# Side-chain chemistry of a minibinder against a MaoC-like domain

The binding site on this MaoC-like domain-containing protein is chemically mixed. Its loops expose proline and phenylalanine rings beside backbone groups that need water or another hydrogen-bond partner, with positively charged side chains nearby. A binder, here a 90-residue minibinder, has to cover the nonpolar surface without stranding the polar groups.

Target sequence: MTTTVNGLDGLKALVGQSLGSSEWLEITQERVNTFADATDDHQWIHVDVERAGQGPFGGPIAHGYLTLSLVIPLFSSMLTVEGVTMGLNYGLEKVRFPSPVKVGSKIRLTATVLKVEEVAGNGVQSTFDFTVEVDGSSKPACVAQPVFRHYV

Starting binder sequence: MTKVEKVVKAAKASKALGLKAKLKVYDNAKTGIVFLVLYAYDPDDPYLDENSEPFMVTEIGKIEADELIEQVEDAGFDLSDVSYKLLEYN

Predicted structure:
């Protein structure tokens, strides 16, 4: 389900509200291998299926930064901001990785709007509370506080 | 430095920075391969514990787990922060 808001005032009205959850996304070995190629991080715990299968986690695990990176497409399915000229991925206030994600697991994003502040140039800066859930797990894979800017 | 010494050095450095540092010995019953895994985390962070994303995952090789634990102690790490898990996979 996608939340749609209009303009800077629409963003401000979301403060304190939950945006719900995204759909589930399966973390495949193909995706992990592609991320490994893109980042030059081919550690055996991510890409060596046989070796990781006999290791501490019983299978390969995703890179923490892959899990973090996937919040962008998941979030884009959850919030649409109309009536703006530009949206900017401005940064992150904090990120933590409470548990690893085994390949084959499903993840989803849950998001809450923490604050929205006016910024110079007819814009706002929005801070969210992101939790990446793992299907069948009580612990999140990632918790993050992304910061976006929108200008009119 | 040996693999064990590298892991213990990292664990001790983590403690010196004020983190909790736990070492877990994973022993694969089928292969006889033993792993030494460092979990390091800020004890005041409500999101993190000794089961969070590991700092280091090191394959030591074919060794008795008791011998590895002795090497960890000989390298100067407190065994009260060491735990063991037997891995039983097909």
């Amino acid at each position: 389900m996608t939340t749609t808001v209009n303009g800077l005032d629409g963003l401000k009205a979301l403060v304190g509200q939950s945006l719900g959850s995204s759909e589930w996304l399966e973390i495949t070995q193909e995706r992990v291998n592609t991320f490994a190629d893109a980042t030059d991080d081919h550690q055996w715990i991510h890409v060596d299926v046989e070796r990781a299968g006999q290791g501490p986690f019983g299978g390969p695990i995703a890179h923490g930064y892959l899990t973090l990176s996937l919040v962008i497409p998941l979030f884009s399915s959850m919030l649409t901001v109309e009536g703006v000229t530009m949206g900017l991925n401005y940064g992150l206030e904090k990120v933590r990785f409470p548990s690893p994600v085994k390949v084959g697991s499903k993840i989803r994003l849950t998001a809450t709007v923490l604050k929205v502040e006016e910024v110079a140039g007819n814009g706002v800066q929005s801070t969210f509370d992101f939790t990446v859930e793992v299907d069948g797990s009580s612990k999140p894979a990632c918790v993050a506080q992304p910061v976006f800017r929108h200008y009119v | 430095m040996t693999k064990v010494e590298k892991v213990v050095k990292a664990a001790k450095a983590s403690k010196a920075l004020g983190l909790k540092a736990k070492l877990k010995v994973y022993d694969n019953a089928k292969t006889g391969i033993v792993f030494l895994v460092l979990y390091a985390y800020d004890p005041d962070d409500p999101y993190l514990d000794e089961n969070s994303e590991p700092f280091m995952v090191t394959e030591i090789g074919k060794i008795e787990a008791d011998e590895l634990i002795e090497q960890v102690e000989d390298a100067g790490f407190d065994l009260s922060d060491v735990s063991y898990k037997l891995l039983e996979y097909n």

All structures and effects described here are computed from models of the interface, and none is measured. Each trial mutates the parent, the best design up to that point, and is compared with it.

## The second strand and the outlying loops

In trial 1, V37->K on the binder's second strand is computed to be unfavorable. The valine rests against target P56, whereas the lysine variant cannot be placed reliably on the target. A proline ring offers a charge no partner, which may explain the result.

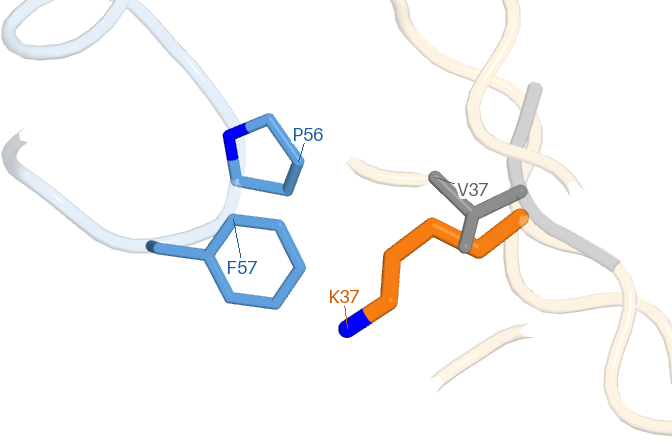
V37->K beside target P56 and F57, with the old side chain in gray, the new one in orange and target residues in blue. Dashes in these pictures mark polar contacts in a single prediction; only those that persist from model to model count as bonds in the text.

Trial 2 makes the loop mutation D45->Y, which is predicted to be damaging. The aspartate lies against target R96 and forms a salt bridge with it. Tyrosine cannot supply that negative charge, a plausible cause of the decline, although the modelled complex is too uncertain to show its contacts.

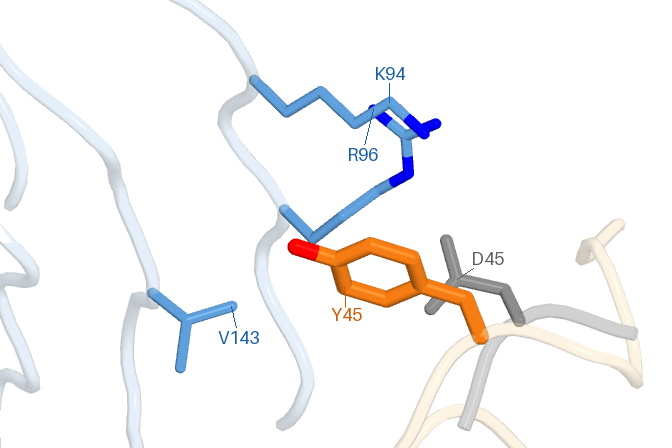
D45->Y with target K94, R96 and V143.

F35->L, on the second strand, is computed to be strongly unfavorable in trial 3. The phenylalanine covers target W44, Q54, G55 and P56, and with leucine no dependable binding geometry emerges. Both side chains are hydrophobic, so the reach and flat face of the ring appear to matter.

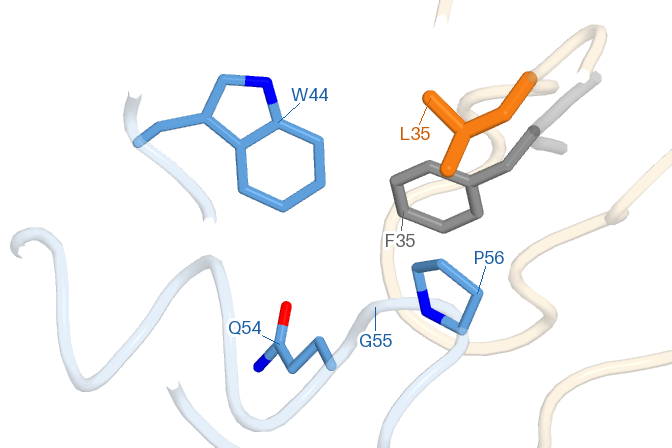
F35->L with target W44, Q54, G55 and P56.

Near the binder's C-terminus, Y89->K is predicted to be damaging in trial 4. The tyrosine lies against target Q54 and G58 and hydrogen-bonds to the backbone of G55 and G58. Lysine makes no lasting contact, and binder E53 also loses touch with target F97. A flexible, charged chain seems a poor substitute for a rigid ring on this glycine-rich loop.

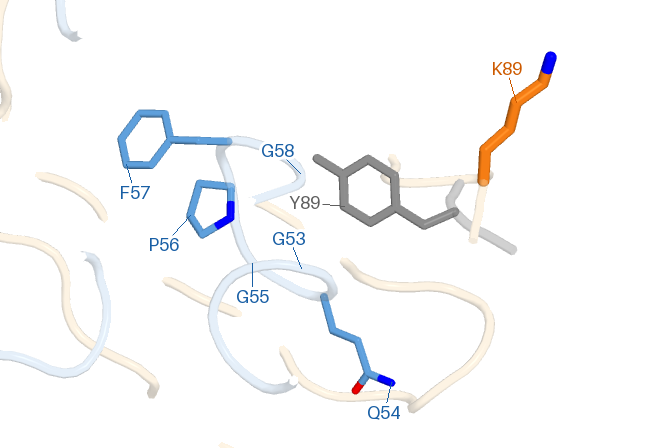
Y89->K along the target segment from G53 to G58.

## Binder position 53 and the face of the sheet

Trial 5 introduces E53->Y in a binder loop and is computed to be favorable. The glutamate contacts only target F97. Tyrosine nestles among target I61, G64, F97 and P100, hydrogen-bonds to the A62 backbone, and forms a main-chain hydrogen bond with F97. The ring likely suits the nonpolar lining, while the hydroxyl can satisfy backbone within it. Y53 is carried forward.

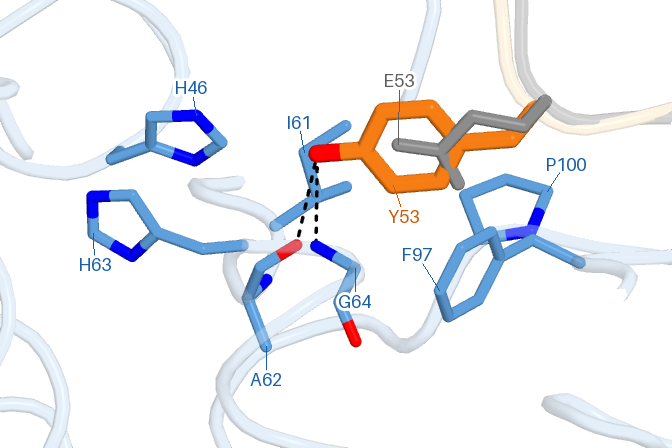
E53->Y among target I61, A62, G64, F97 and P100.

Trial 6 combines V37->Y, Y53->W and Y89->Q, a set predicted to be severely damaging. The model no longer settles on a clear arrangement of the two proteins. Larger rings might crowd target P56 and the pocket by F97, and glutamine removes the ring that lies against target G58, but these effects cannot be separated.

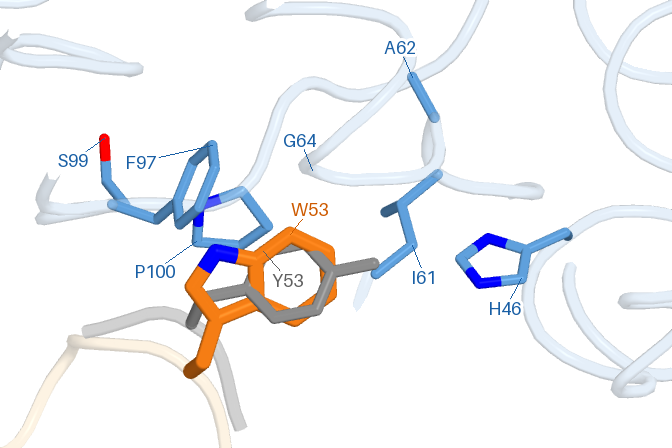
Y53->W, one of this trial's mutations, with target I61, A62, G64, F97 and P100.

In trial 7, F35->Y is predicted to be advantageous. The ring stays against target W44, G55 and P56, and its contact with Q54 becomes a hydrogen bond to that residue's backbone. Binder L87 gains contact with target G55, while binder Y89 gives up a hydrogen bond to the P56 backbone that it makes in the parent. Read alongside the leucine variant, this suggests that the position favors an aromatic ring, preferably with a polar tip. The parent now includes Y35.

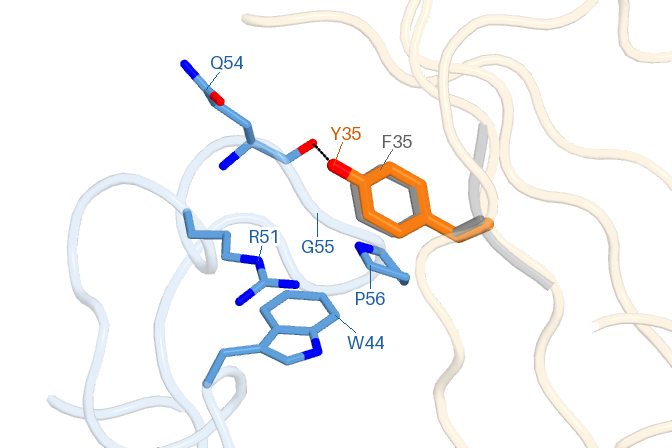
F35->Y with target W44, R51, Q54, G55 and P56.

Trial 8, N28->R on the binder's first strand, is computed to be highly unfavorable. The asparagine hydrogen-bonds to the backbone of target Q54. Arginine still bonds to Q54 but no longer to its backbone, and binder L87 loses contact with target G55. The longer side chain may be unable to reproduce the close fit of the short amide.

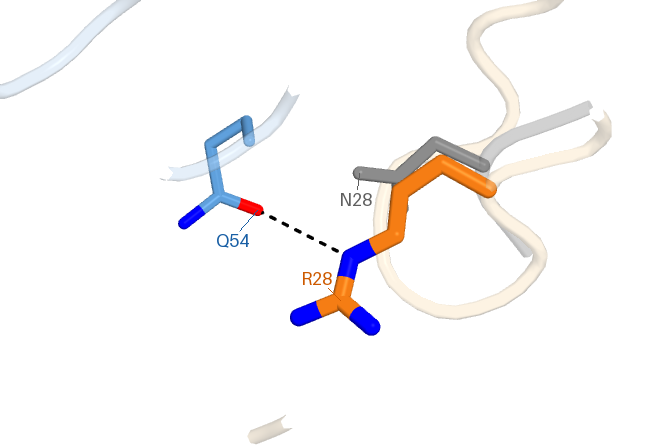
N28->R beside target Q54.

Together, S14->H, Y35->W and Y53->E are predicted to be very damaging in trial 9. Binder position 14, in the first helix, stays clear of the target. Tryptophan at 35 still covers target W44, G55 and P56 but lacks the bond to the Q54 backbone. Glutamate at 53 only grazes target G64, F97 and P98, giving up the tyrosine's hydrogen bonds. Binder V57 and L87 lose contact with target F57 and G55, respectively, though binder Y89 regains its bond to the P56 backbone. Trial 5 suggests that losing Y53 contributes, but the shares are unresolved.

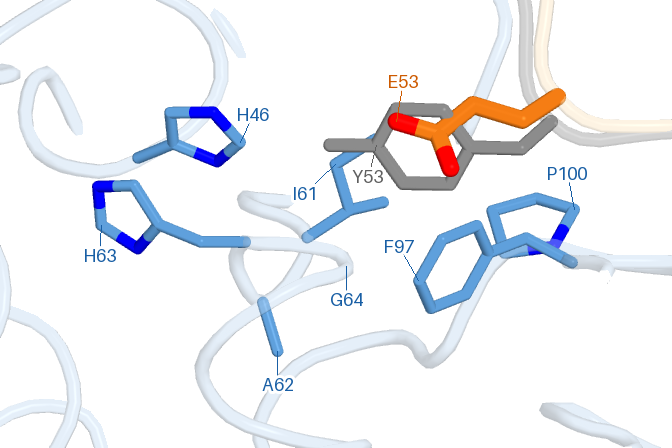
Y53->E, one of this trial's mutations, with target I61, A62, H63, G64, F97 and P100.

For trial 10, N28->L is computed to be strongly unfavorable. Leucine is close to asparagine in size but cannot form its hydrogen bond to the target Q54 backbone, and the placement of the binder becomes uncertain. With the arginine result, this implies a need for both polarity and short reach.

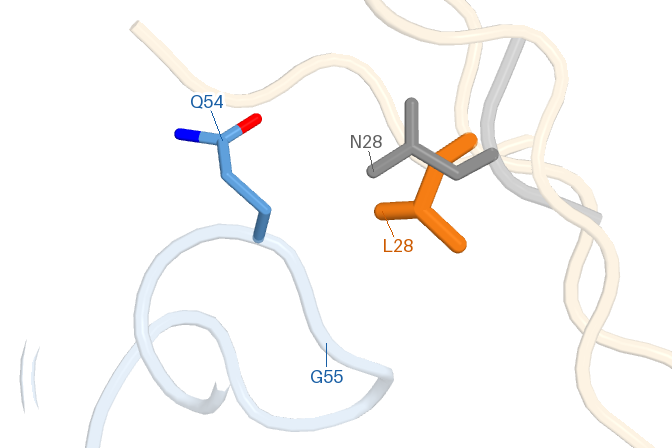
N28->L beside target Q54 and G55.

## Around the target's P56 and F57

Trial 11 changes a binder loop with P54->A and is predicted to be damaging. The proline sits against target F57, which alanine only brushes. Binder Y53 also loses its contact with target I61 and its bond to the A62 backbone, and binder D45 no longer lies as closely against target R96. Proline restricts the backbone, so it may hold the neighboring tyrosine in position as well as covering F57.

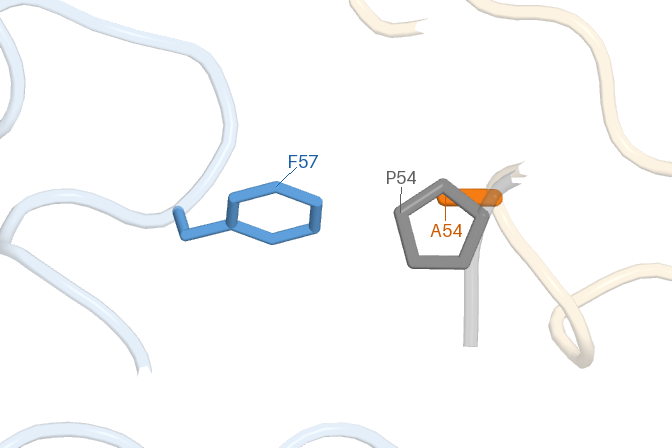
P54->A beside target F57.

On the binder's third strand, V57->N is computed to be highly unfavorable in trial 12. The valine touches target W44, I45, P56 and F57. Asparagine retains only W44 and I45, and binder Y53 loses a contact with target H63. Burying an amide in this nonpolar cluster probably costs hydration with little in return.

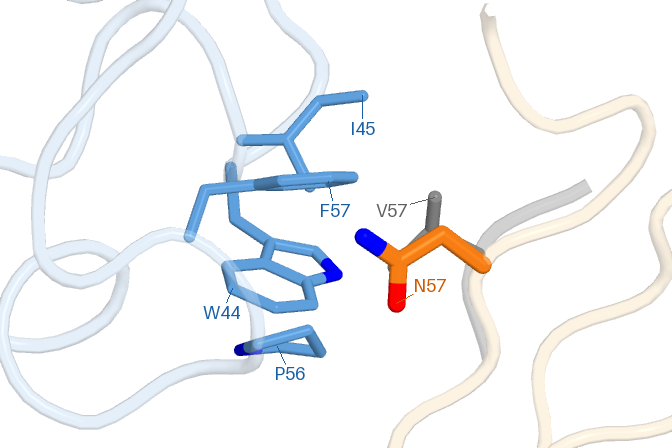
V57->N with target W44, I45, P56 and F57.

Trial 13 places L87->F on the binder's fourth strand, and the mutation is computed to be unfavorable. Either side chain contacts target G55 and P56, but with phenylalanine, binder V37 loses its contact with P56. The larger ring may disturb the fit around the proline without reaching any new partner.

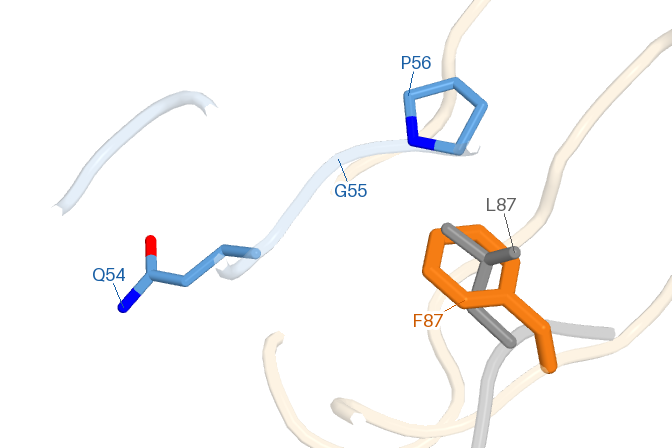
L87->F with target Q54, G55 and P56.

## The binder's long loop and its supporting scaffold

S52->V, in the loop next to binder Y53, is predicted to be advantageous in trial 14. The serine rests against target P98 and hydrogen-bonds to its backbone, whereas valine only skims target F97 through P100. The gains appear nearby, where the backbone of binder Y47 bonds to target K139 and binder L48 reaches target P98. Binder Y53 loses a bond to the G64 backbone. The branched valine may favor a loop shape that seats its neighbors better, and V52 is retained.

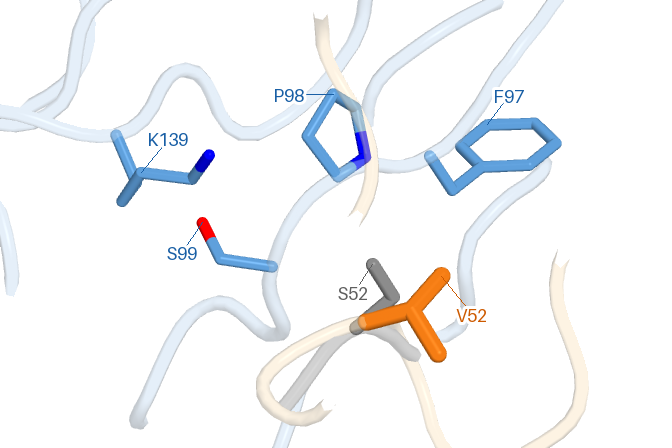
S52->V with target F97, P98, S99 and K139.

In trial 15, L17->A is predicted to be tolerated, with essentially no change. Neither side chain at this position in the binder's first helix engages the target, consistent with the neutral result. The parent keeps its leucine.

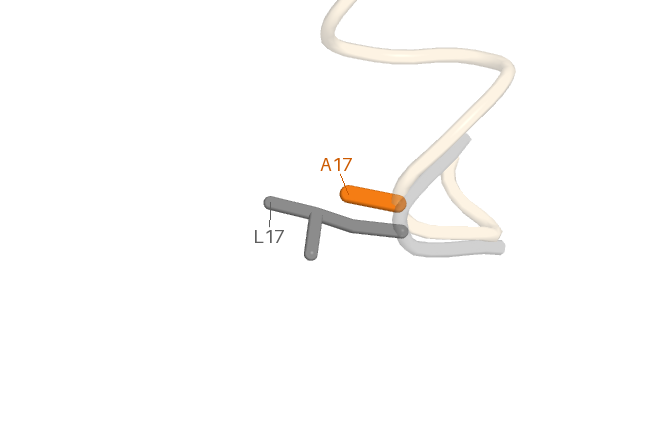
L17->A, with no target residue close enough to be drawn.

Trial 16 joins L48->A, Y53->F and V57->D, and the combination is computed to be strongly unfavorable. Alanine gives up the leucine's contacts with target R96 and P98. Phenylalanine keeps only its contact with target F97, and the tyrosine's hydrogen bonds disappear. Aspartate hydrogen-bonds to target W44 and touches I45 but loses F57, while binder Y47 loses its bond to target K139. A charge at 57 plausibly fares badly for the same reason as the amide in trial 12, but no single mutation can be assigned the loss.

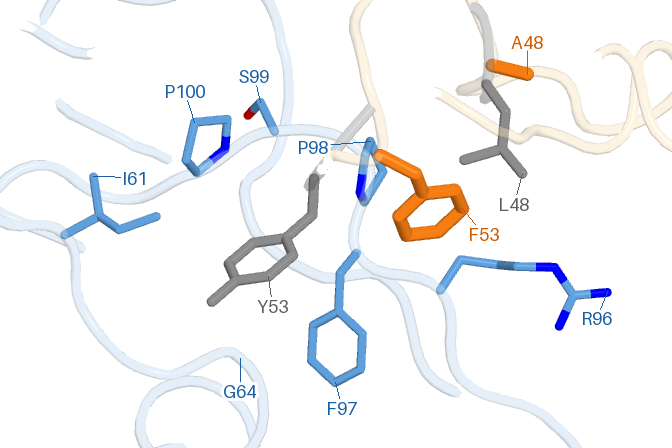
Y53->F and L48->A with target I61, G64, R96, F97, P98 and P100.

In trial 17, S14->H, D27->E and A75->L are together computed to be favorable. These positions lie in the binder's first helix, first strand and second helix, and none has a sustained target contact before or after. The only contact change is that binder T31 leaves target Q54, so the contacts do not explain the gain. All three mutations are kept, with none credited individually.

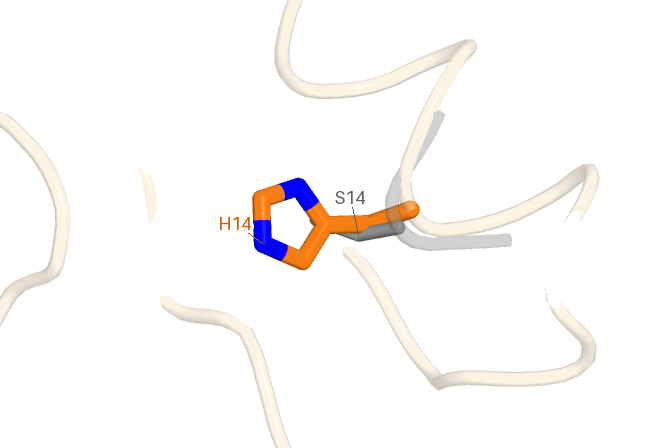
S14->H, one of this trial's mutations, with no target residue close enough to be drawn.

## The resulting interface

The design from trial 17 is the best overall, with a confidently modelled interface that is predicted to be far better than the starting one. It carries S14->H, D27->E, F35->Y, S52->V, E53->Y and A75->L.

Final binder sequence: MTKVEKVVKAAKAHKALGLKAKLKVYENAKTGIVYLVLYAYDPDDPYLDENVYPFMVTEIGKIEADELIEQVEDLGFDLSDVSYKLLEYN

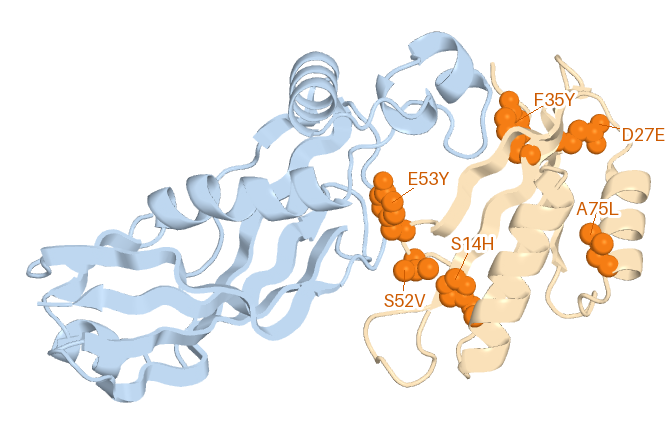
The final complex, with the target in pale blue, the binder in pale orange and side chains that differ from the start as orange spheres.

The predictions favor tyrosine at binder positions 35, 53 and 89, where a ring can cover the target surface while a hydroxyl reaches exposed loop backbone. Y35 engages the target's W44 and Q54 to P56, Y53 occupies the pocket between target A62 and F97, and Y89 lies along target Q54 to G58. Binder position 28 favors a short polar side chain that can bond to the target Q54 backbone.

Around target W44, I45, P56 and F57, the models prefer aliphatic side chains of modest size at binder positions 37, 57 and 87. In the binder's long loop they favor proline at 54 and valine at 52, possibly for the shape these impose. Acidic residues complement the positive rim, with binder D45, D49 and E59 paired with target R96, K139 and R51, respectively, although only D45 is tested.

The changes to avoid, by these predictions, are polar or charged groups in the nonpolar cluster, extra bulk at binder position 87, and loss of the aromatic rings at 35, 53 and 89. Replacing the short amide at 28 or the negative charge at 45 is also disfavored.